# Minibinder mutations against a halocyanin-like protein

The target was a halocyanin-like protein from Salinibacter ruber.

Target sequence: MHRSMHAMMHGEASRQTGGTTDDGGSDDVDLEAQTEQWLGRTAGFETIDDRTGESEVVVEVGGGSGLTYAPAAVRVDPGTTIRWVWTGRGGLHDVAFVSAEISTSLHGEQGAEYTYTFAEPGEYRYECTPHAPVGMRGVVIVEENGR

Starting minibinder sequence: MRKFKRFKSFEELLEYYYKNNLTAYYLIVLSWYYAYSKKEGKSPEEILKELEEIKKNPELFEKVAEKLLDLFDENHDDYEEFYKYYAGQ

In silico complex, binder last:
């Protein structure tokens, strides 16, 4: 019988670090292909949703059948605020970034919210920790100014 | 890994995350307890209070994890159906 749950319950936490930028700016076509591969099993992904020019973008947590982020992939300018809004569908969800040290608590109630303002260009991949096994993933792509 | 990993049992799923991502293991147990308890008819408010106690008490967390494993091993062996419940909520 497993006993190492004690380490988790006593605050042993996975620490994730990653770059928020890369120097592959000459490979924008590869960015879309990489995004598709990250989201390829996420229901509802068709293309990156271009929201550049907007100051705030809403992303539903538990969209569609309840196990998606909607939109799953969004492109924004530096300084844009993303507001994640829980729909109350699909059980408990979080927003856990794999390349940055940003993670929410679990929520299941309709109308729960989390906001973050992205200052730096980069690709910020995230997933729902409990639903990663079923492909609940998203990405925020922050463009360089003047693109 | 690009492809969705599909586990053949809840035990396999928990063992994988226990070995590879303890934070995910913890959150999966809490989230599956929530989903199971809601299916059993408990209110979200009642379940969230229980989750706060489970978070604070390692022995209780261990009991919850073991109960979920037993449920899928003995009488609700098709965690595929439980996966579907997650997707259908």
């Amino acid at each position: 019988m497993h006993r190492s749950m004690h380490a988790m319950m006593h605050g042993e936490a996975s620490r994730q670090t990653g770059g928020t930028t890369d120097d592959g700016g000459s490979d924008d076509v590869d960015l879309e292909a990489q995004t598709e591969q990250w989201l390829g099993r996420t229901a509802g992904f068709e293309t990156i949703d271009d929201r550049t020019g907007e100051s705030e973008v809403v992303v539903e947590v538990g969209g569609g059948s309840g196990l998606t982020y909607a939109p799953a992939a969004v492109r924004v300018d530096p300084g844009t605020t993303i507001r994640w809004v829980w729909t109350g569908r699909g059980g408990l969800h979080d927003v856990a970034f794999v390349s940055a040290e940003i993670s929410t608590s679990l929520h299941g109630e309709q109308g729960a919210e989390y906001t973050y303002t992205f200052a730096e260009p980069g690709e910020y991949r995230y997933e729902c920790t409990p639903h990663a096994p079923v492909g609940m993933r998203g990405v925020v792509i922050v463009e360089e100014n003047g693109r | 890994m690009r492809k969705f990993k599909r586990f053949k049992s809840f035990e396999e799923l928990l063992e994988y995350y226990y070995k590879n991502n303890l934070t995910a293991y913890y959150l999966i147990v809490l989230s599956w307890y929530y989903a199971y308890s809601k299916k059993e008819g408990k209110s979200p408010e009642e379940i969230l209070k229980e989750l706060e106690e489970i978070k604070k008490n390692p022995e209780l967390f261990e009991k919850v994890a073991e109960k979920l494993l037993d449920l899928f091993d003995e009488n609700h062996d098709d965690y595929e159906e439980f996966y579907k419940y997650y997707a259908g909520q």

All structures and binding effects described here came from computational prediction, and none was measured.

## Helix 2 and the binder's C-terminal end

Step 1 put valine in place of Tyr18, leucine in place of Asn21 and valine in place of Ala87, and was predicted to diminish binding. Binder Tyr18 had rested on target His2 and binder Ala87 on target Leu67, while Asn21 had no consistent partner. The variant could not be placed reliably on the target, so no mutation could be singled out.

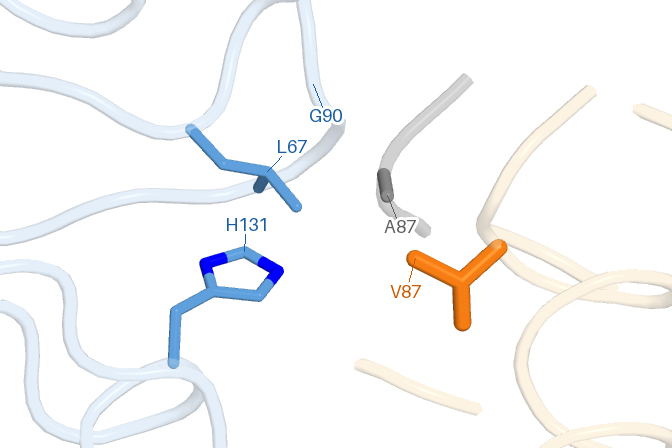
Valine in place of Ala87, overlaid on the parent pose near target Leu67, Gly90 and His131, with the old side chain gray, the new one orange and target residues blue. Dashes in these pictures mark polar contacts in a single prediction; the discussion ignores those that don't recur across predictions.

Step 2, asparagine in place of Ser31, gave a poorer predicted binder. The serine, in helix 2, had packed against target Pro130, and the mutant had no dependable pose. The larger amide may have been hard to accommodate in this particular arrangement.

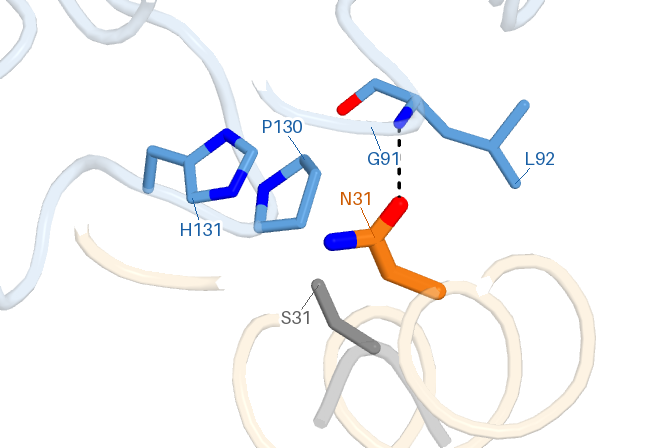
Asparagine in place of Ser31, with target Gly91, Leu92, Pro130 and His131.

In step 3, leucine in place of Gly88 was predicted to boost binding greatly. The glycine, in the binder's terminal loop, had only grazed target Ser65, whereas leucine lay against Ser65, Gly66 and Leu67. Its nonpolar side chain probably covered surface that glycine had left exposed. The pose also shifted, and target Val134 exchanged its contact with binder Tyr83 for one with Glu80. This variant became the parent sequence.

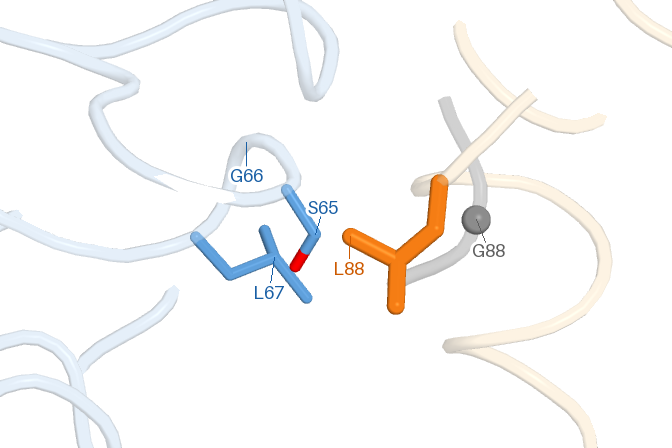
Leucine in place of Gly88, with target Ser65, Gly66 and Leu67.

## Helix 5 and the face of helix 2

Step 4 combined isoleucine in place of Glu80, phenylalanine in place of Tyr83 and isoleucine in place of Ala87, yielding a much poorer predicted binder. In the parent sequence, Glu80 formed a salt bridge with target Arg41, Tyr83 hydrogen-bonded to target His131, and Ala87 touched target Leu67. No reliable complex emerged, possibly because the nonpolar replacements could supply neither polar interaction.

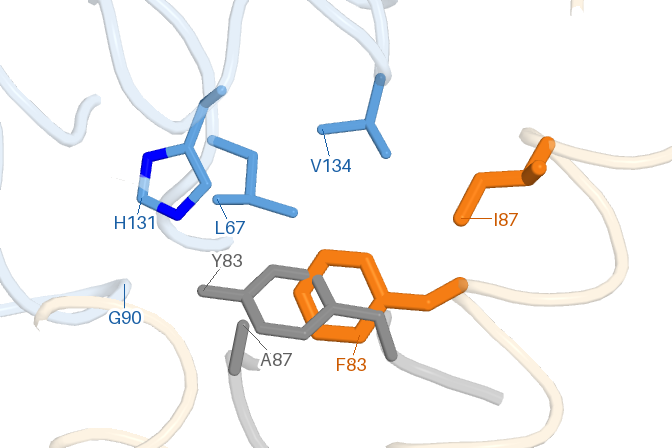
Phenylalanine in place of Tyr83 and isoleucine in place of Ala87, overlaid on the parent pose near target Leu67, His131 and Val134.

Methionine in place of Phe4, phenylalanine in place of Leu27 and proline in place of Glu80, together in step 5, were predicted to diminish binding sharply. Phe4 had packed on target Arg41 and Arg137, and Leu27 on target Leu106 and Thr129. The variant's placement was uncertain. Proline removed the salt-bridging carboxylate and may have distorted helix 5, though its effect was not isolated.

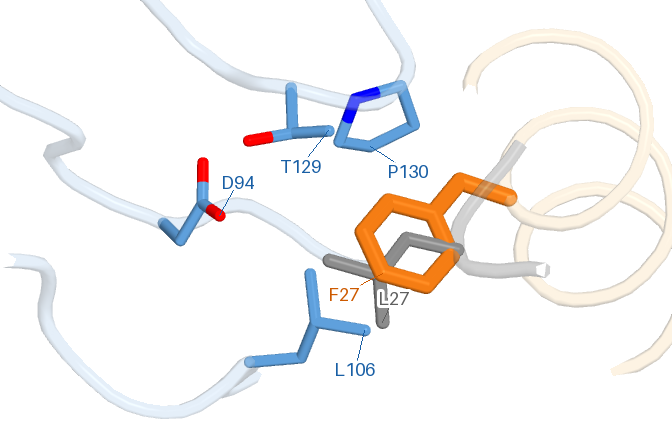
Phenylalanine in place of Leu27, with target Leu106, Thr129 and Pro130.

Step 6 tested asparagine in place of Ser31 in the Leu88 background and produced a far poorer predicted binder. Here the serine both touched target Pro130 and hydrogen-bonded to the backbone of target Leu92. Asparagine again left no credible pose, suggesting that the small hydroxyl suited this parent's geometry better.

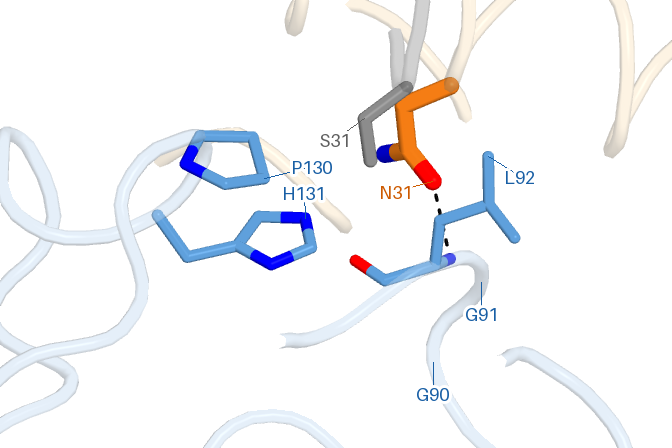
Asparagine in place of Ser31, with target Gly90, Gly91, Leu92, Pro130 and His131.

For step 7, isoleucine in place of Arg2, phenylalanine in place of Leu30 and arginine in place of Tyr83 were predicted to diminish binding substantially. Arg2 and Leu30 had merely brushed target Arg41 and Leu92, respectively. Tyr83 had been more engaged, with its ring against target Leu67 and His131. Its loss was a plausible cause, but there was no trustworthy pose to confirm this.

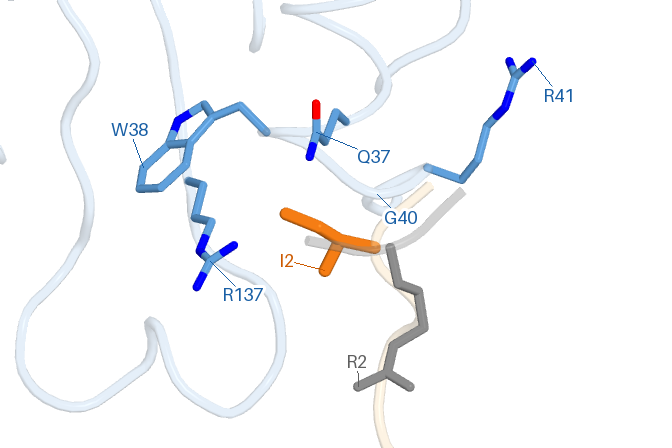
Isoleucine in place of Arg2, with target Gln37, Trp38, Arg41 and Arg137.

Step 8 introduced lysine in place of Leu30, glutamate in place of Tyr34 and valine in place of Leu88, and the result was a much poorer predicted binder. Its pose was unresolved. Charges had replaced binder Leu30 near target Leu92 and the Tyr34 ring on target Gly91 and Leu92, which probably suited that nonpolar patch badly. The shorter valine may also have covered less of target Ser65 to Leu67.

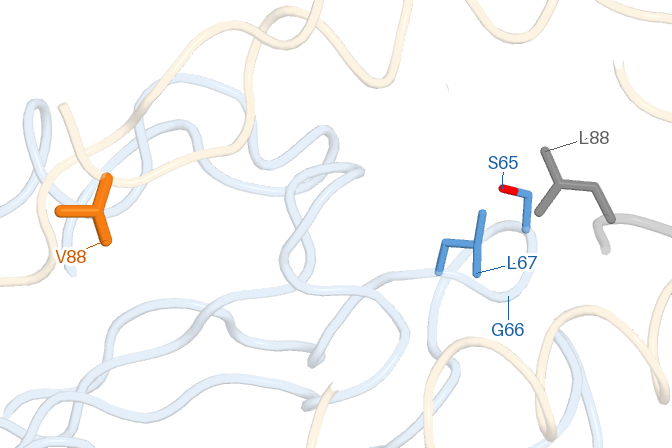
Valine in place of Leu88, overlaid on the parent pose near target Ser65, Gly66 and Leu67.

## The binder's N-terminal loop and the surface around target Pro130

With glutamine in place of Lys3, isoleucine in place of Trp32 and histidine in place of Glu80, step 9 was predicted to diminish binding severely. Position 3 had no steady partner either way. Trp32 had hydrogen-bonded to the backbone of target Pro130 and packed on Val134, and isoleucine did neither. Binder His80 kept a Val134 contact but lacked the salt bridge to target Arg41. In the shifted pose, binder Tyr79 reached target Pro133 and Val134, apparently too little to compensate.

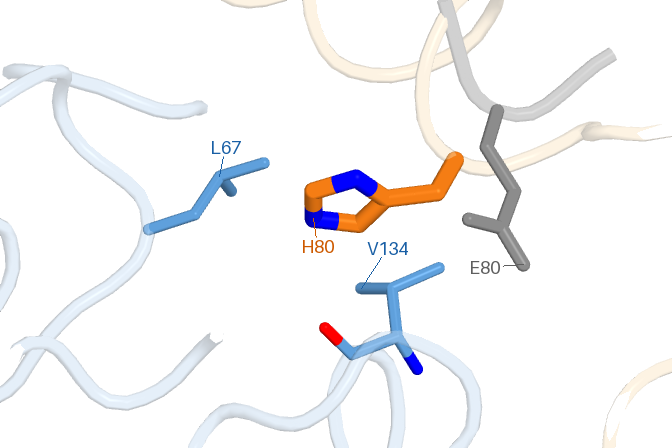
Histidine in place of Glu80, with the parent binder overlaid on the new pose near target Leu67 and Val134.

Step 10 brought leucine in place of Phe4, glutamate in place of Lys5 and alanine in place of Leu27, making a better predicted binder. Binder Leu4 retained target Arg41 and Arg137 and added Gly135, while Glu5 lightly touched target Arg41 and Pro133. Binder Ala27 kept target Thr129 and traded Leu106 for Pro130. The smaller side chains may have allowed the accompanying shift, which brought binder Met1 onto target Arg125 and binder Glu15 and Tyr18 onto target Met8. Their separate contributions were unknown, and all three mutations entered the parent sequence.

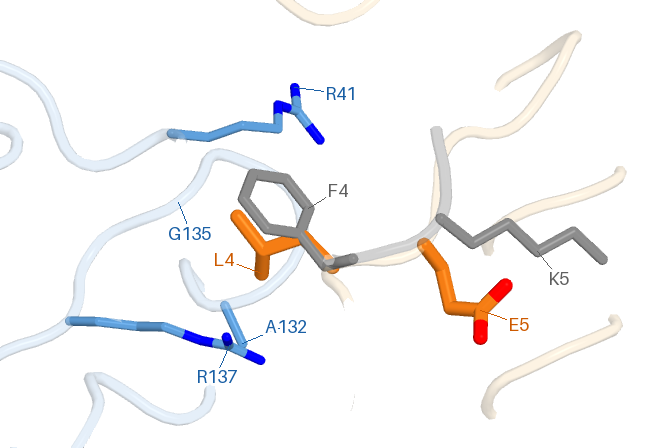
Leucine in place of Phe4 and glutamate in place of Lys5, with the parent binder overlaid on the new pose near target Arg41, Gly135 and Arg137.

In step 11, phenylalanine in place of Lys3, glutamate in place of Lys67 and phenylalanine in place of Ala87 gave a far poorer predicted binder. Binder positions 3 and 67 had no steady contacts before or after. Ala87 had packed on target Gly90 and shared a backbone hydrogen bond with it, whereas phenylalanine only skimmed Gly90 and Leu67. As the pose moved, binder Met1 left target Arg125, and binder Leu4 left target Arg41 and Gly135.

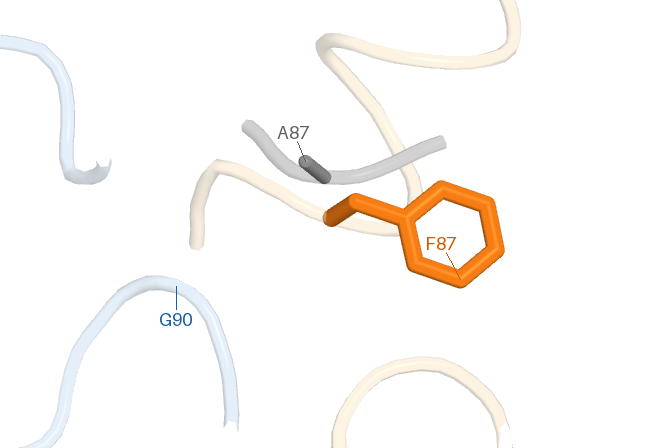
Phenylalanine in place of Ala87, with target Gly90.

## Helix 4 and the terminal loops

Asparagine in place of Ser31, alanine in place of Leu69 and isoleucine in place of Leu88 made up step 12, which was predicted to diminish binding markedly. The binder adopted a different pose, although Asn31 preserved the serine's contacts with target Leu92 and Pro130. Leu69 had engaged target His2 and Met5, while alanine scarcely reached His2, and isoleucine lost the leucine's hold on target Ser65 to Leu67. These outer losses may have mattered most.

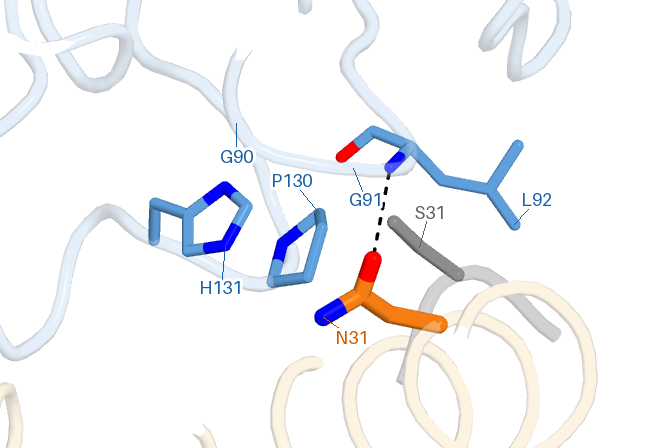
Asparagine in place of Ser31, with target Gly91, Leu92, Pro130 and His131.

Step 13 isolated phenylalanine in place of Ala87, and this too was a much poorer predicted binder. The packing and backbone hydrogen bond with target Gly90 disappeared, and the ring found no stable partner. Binder Met1 and Leu4 also lost their target arginine contacts. In this background, the bulky ring apparently could not settle where alanine had.

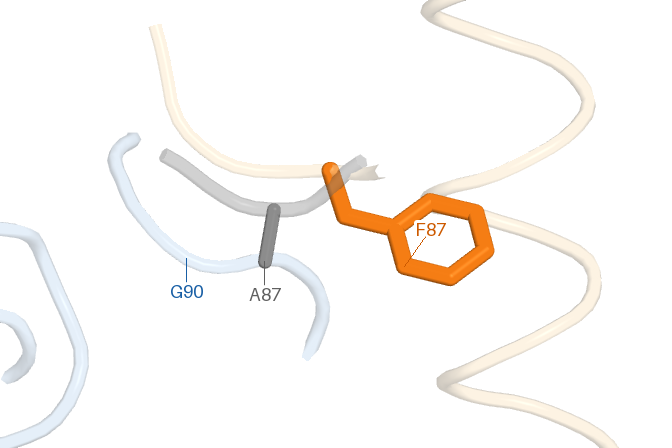
Phenylalanine in place of Ala87, beside target Gly90.

Step 14, with glutamine in place of Glu15, alanine in place of Ile28 and arginine in place of Glu62, was predicted to diminish binding heavily. Glu62, in helix 4, had hydrogen-bonded to target His6 and packed on Met5, His6 and Met9. Arginine, longer and oppositely charged, kept none of this in the rearranged complex. Binder Gln15 lost target Met8, and Ala28 retained target Pro130 but not Pro133, so several losses could have contributed.

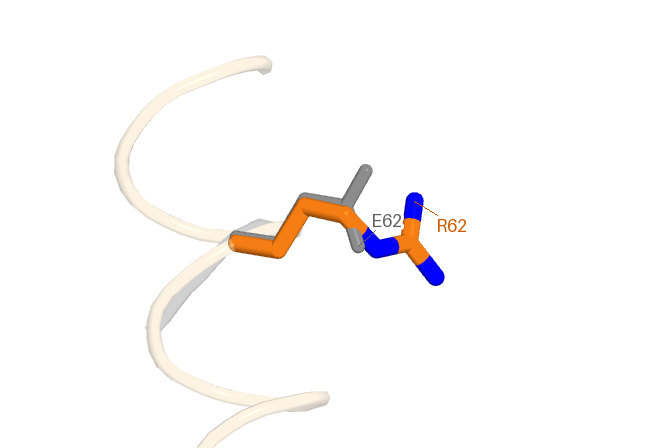
Arginine in place of Glu62, with the parent binder overlaid on the new pose and no target residue near enough to draw.

## The rim and the central contacts

Phenylalanine in place of Lys3, alone in step 15, made a far poorer predicted binder. The lysine had no regular partner, and the ring just grazed target Pro133. The shifted binder gained a hydrogen bond from Arg2 to target Thr42 and a contact from Tyr83 to target Val134, while its Met1 and Leu4 lost contacts. These changes did not clearly explain the size of the effect.

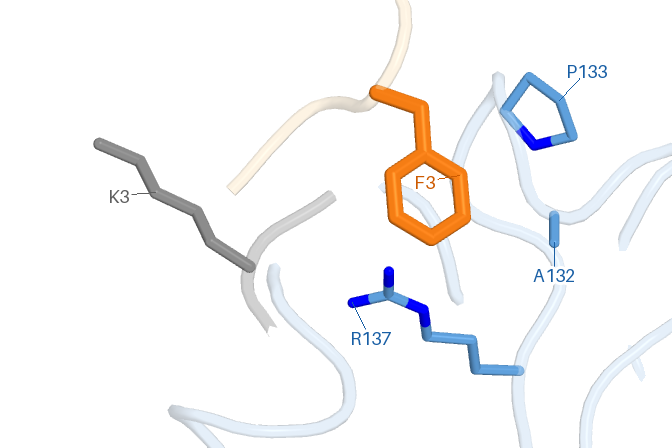
Phenylalanine in place of Lys3, with the parent binder overlaid on the new pose near target Ala132, Pro133 and Arg137.

Step 16 set phenylalanine in place of Leu30, histidine in place of Glu66 and tyrosine in place of Glu80, and was predicted to diminish binding. Position 30 remained marginal at target Leu92. Histidine lost the glutamate's hydrogen bonds to target Ser4 and the Met5 backbone, and tyrosine kept target Val134 without the Arg41 salt bridge. The shift also placed binder Arg2 near target Arg137, a probably repulsive pairing.

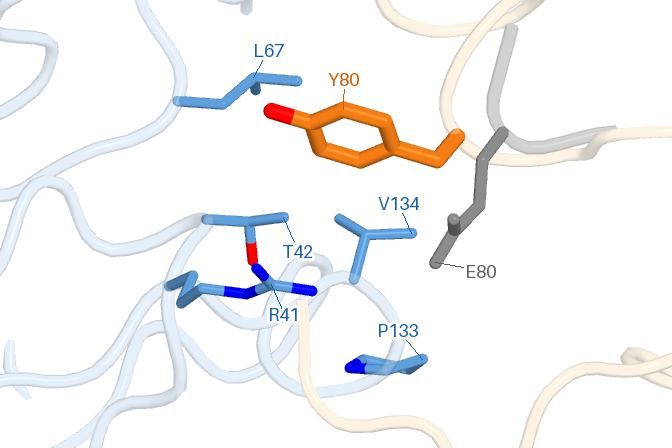
Tyrosine in place of Glu80, with target Arg41, Leu67, Pro133 and Val134.

Step 17 joined asparagine in place of Ser31, lysine in place of Asp70 and phenylalanine in place of Ala87, and was predicted to boost binding. Asn31 kept the serine's contacts and added a hydrogen bond to target His131. Phe87 lacked alanine's backbone hydrogen bond but lay across target Gly90 and Gly91, where the absence of side chains can leave room for a ring. Lys70 gave up a faint contact with target His2. In the shifted pose, binder Tyr17 gained target Ala132 and binder Tyr83 gained target Val134, while Met1 and Leu4 lost contacts, as in several poorer variants. Asn31 and Phe87 had each been unfavorable alone, and Lys70 was never isolated, so the benefit seemed to depend on the combination. All three were retained.

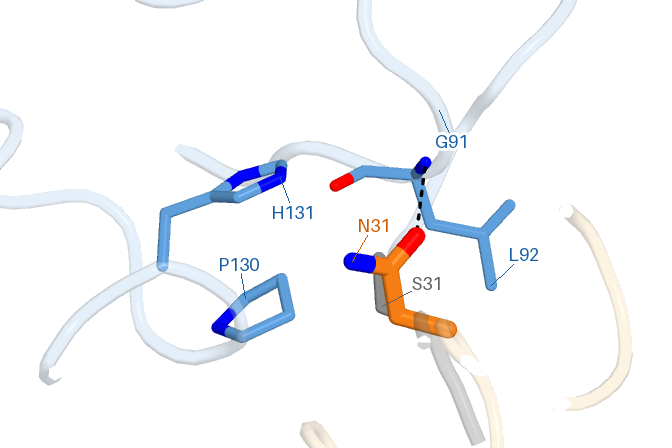
Asparagine in place of Ser31, with target Gly91, Leu92, Pro130 and His131.

## The assembled interface

The best design, from step 17, was a far better predicted binder than the starting sequence and had a confidently modelled interface. It carried Leu4, Glu5, Ala27, Asn31, Lys70, Phe87 and Leu88.

Final sequence: MRKLERFKSFEELLEYYYKNNLTAYYAIVLNWYYAYSKKEGKSPEEILKELEEIKKNPELFEKVAEKLLKLFDENHDDYEEFYKYYFLQ

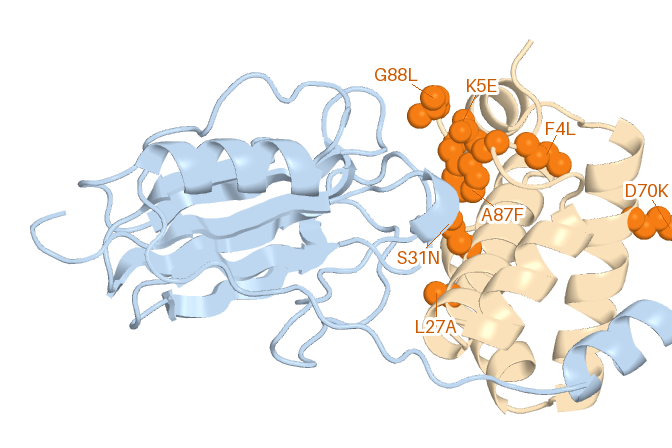
The whole final complex, with the target pale blue, the binder pale orange and side chains that differ from the start as orange spheres.

The predictions favored nonpolar cover of target Thr129 to Val134, supplied by binder Leu13, Tyr17, Ala27, Ile28, Tyr79 and Tyr83. Beside this patch, they favored a small polar residue at binder position 31 bonding to the target Leu92 backbone, and an aromatic Tyr34 over target Gly91 and Leu92. The target's N-terminal helix was met by binder Tyr18, Tyr25, Glu15, Glu62 and Glu66. The clearest single gain was binder Leu88 against target Ser65 to Leu67.

The predictions disfavored phenylalanine at binder position 3, and asparagine at 31 or phenylalanine at 87 introduced alone. Variants that replaced binder Glu62, Glu66, Glu80 or Tyr83, or put a beta-branched residue at 88, also fared worse, although always with other mutations present.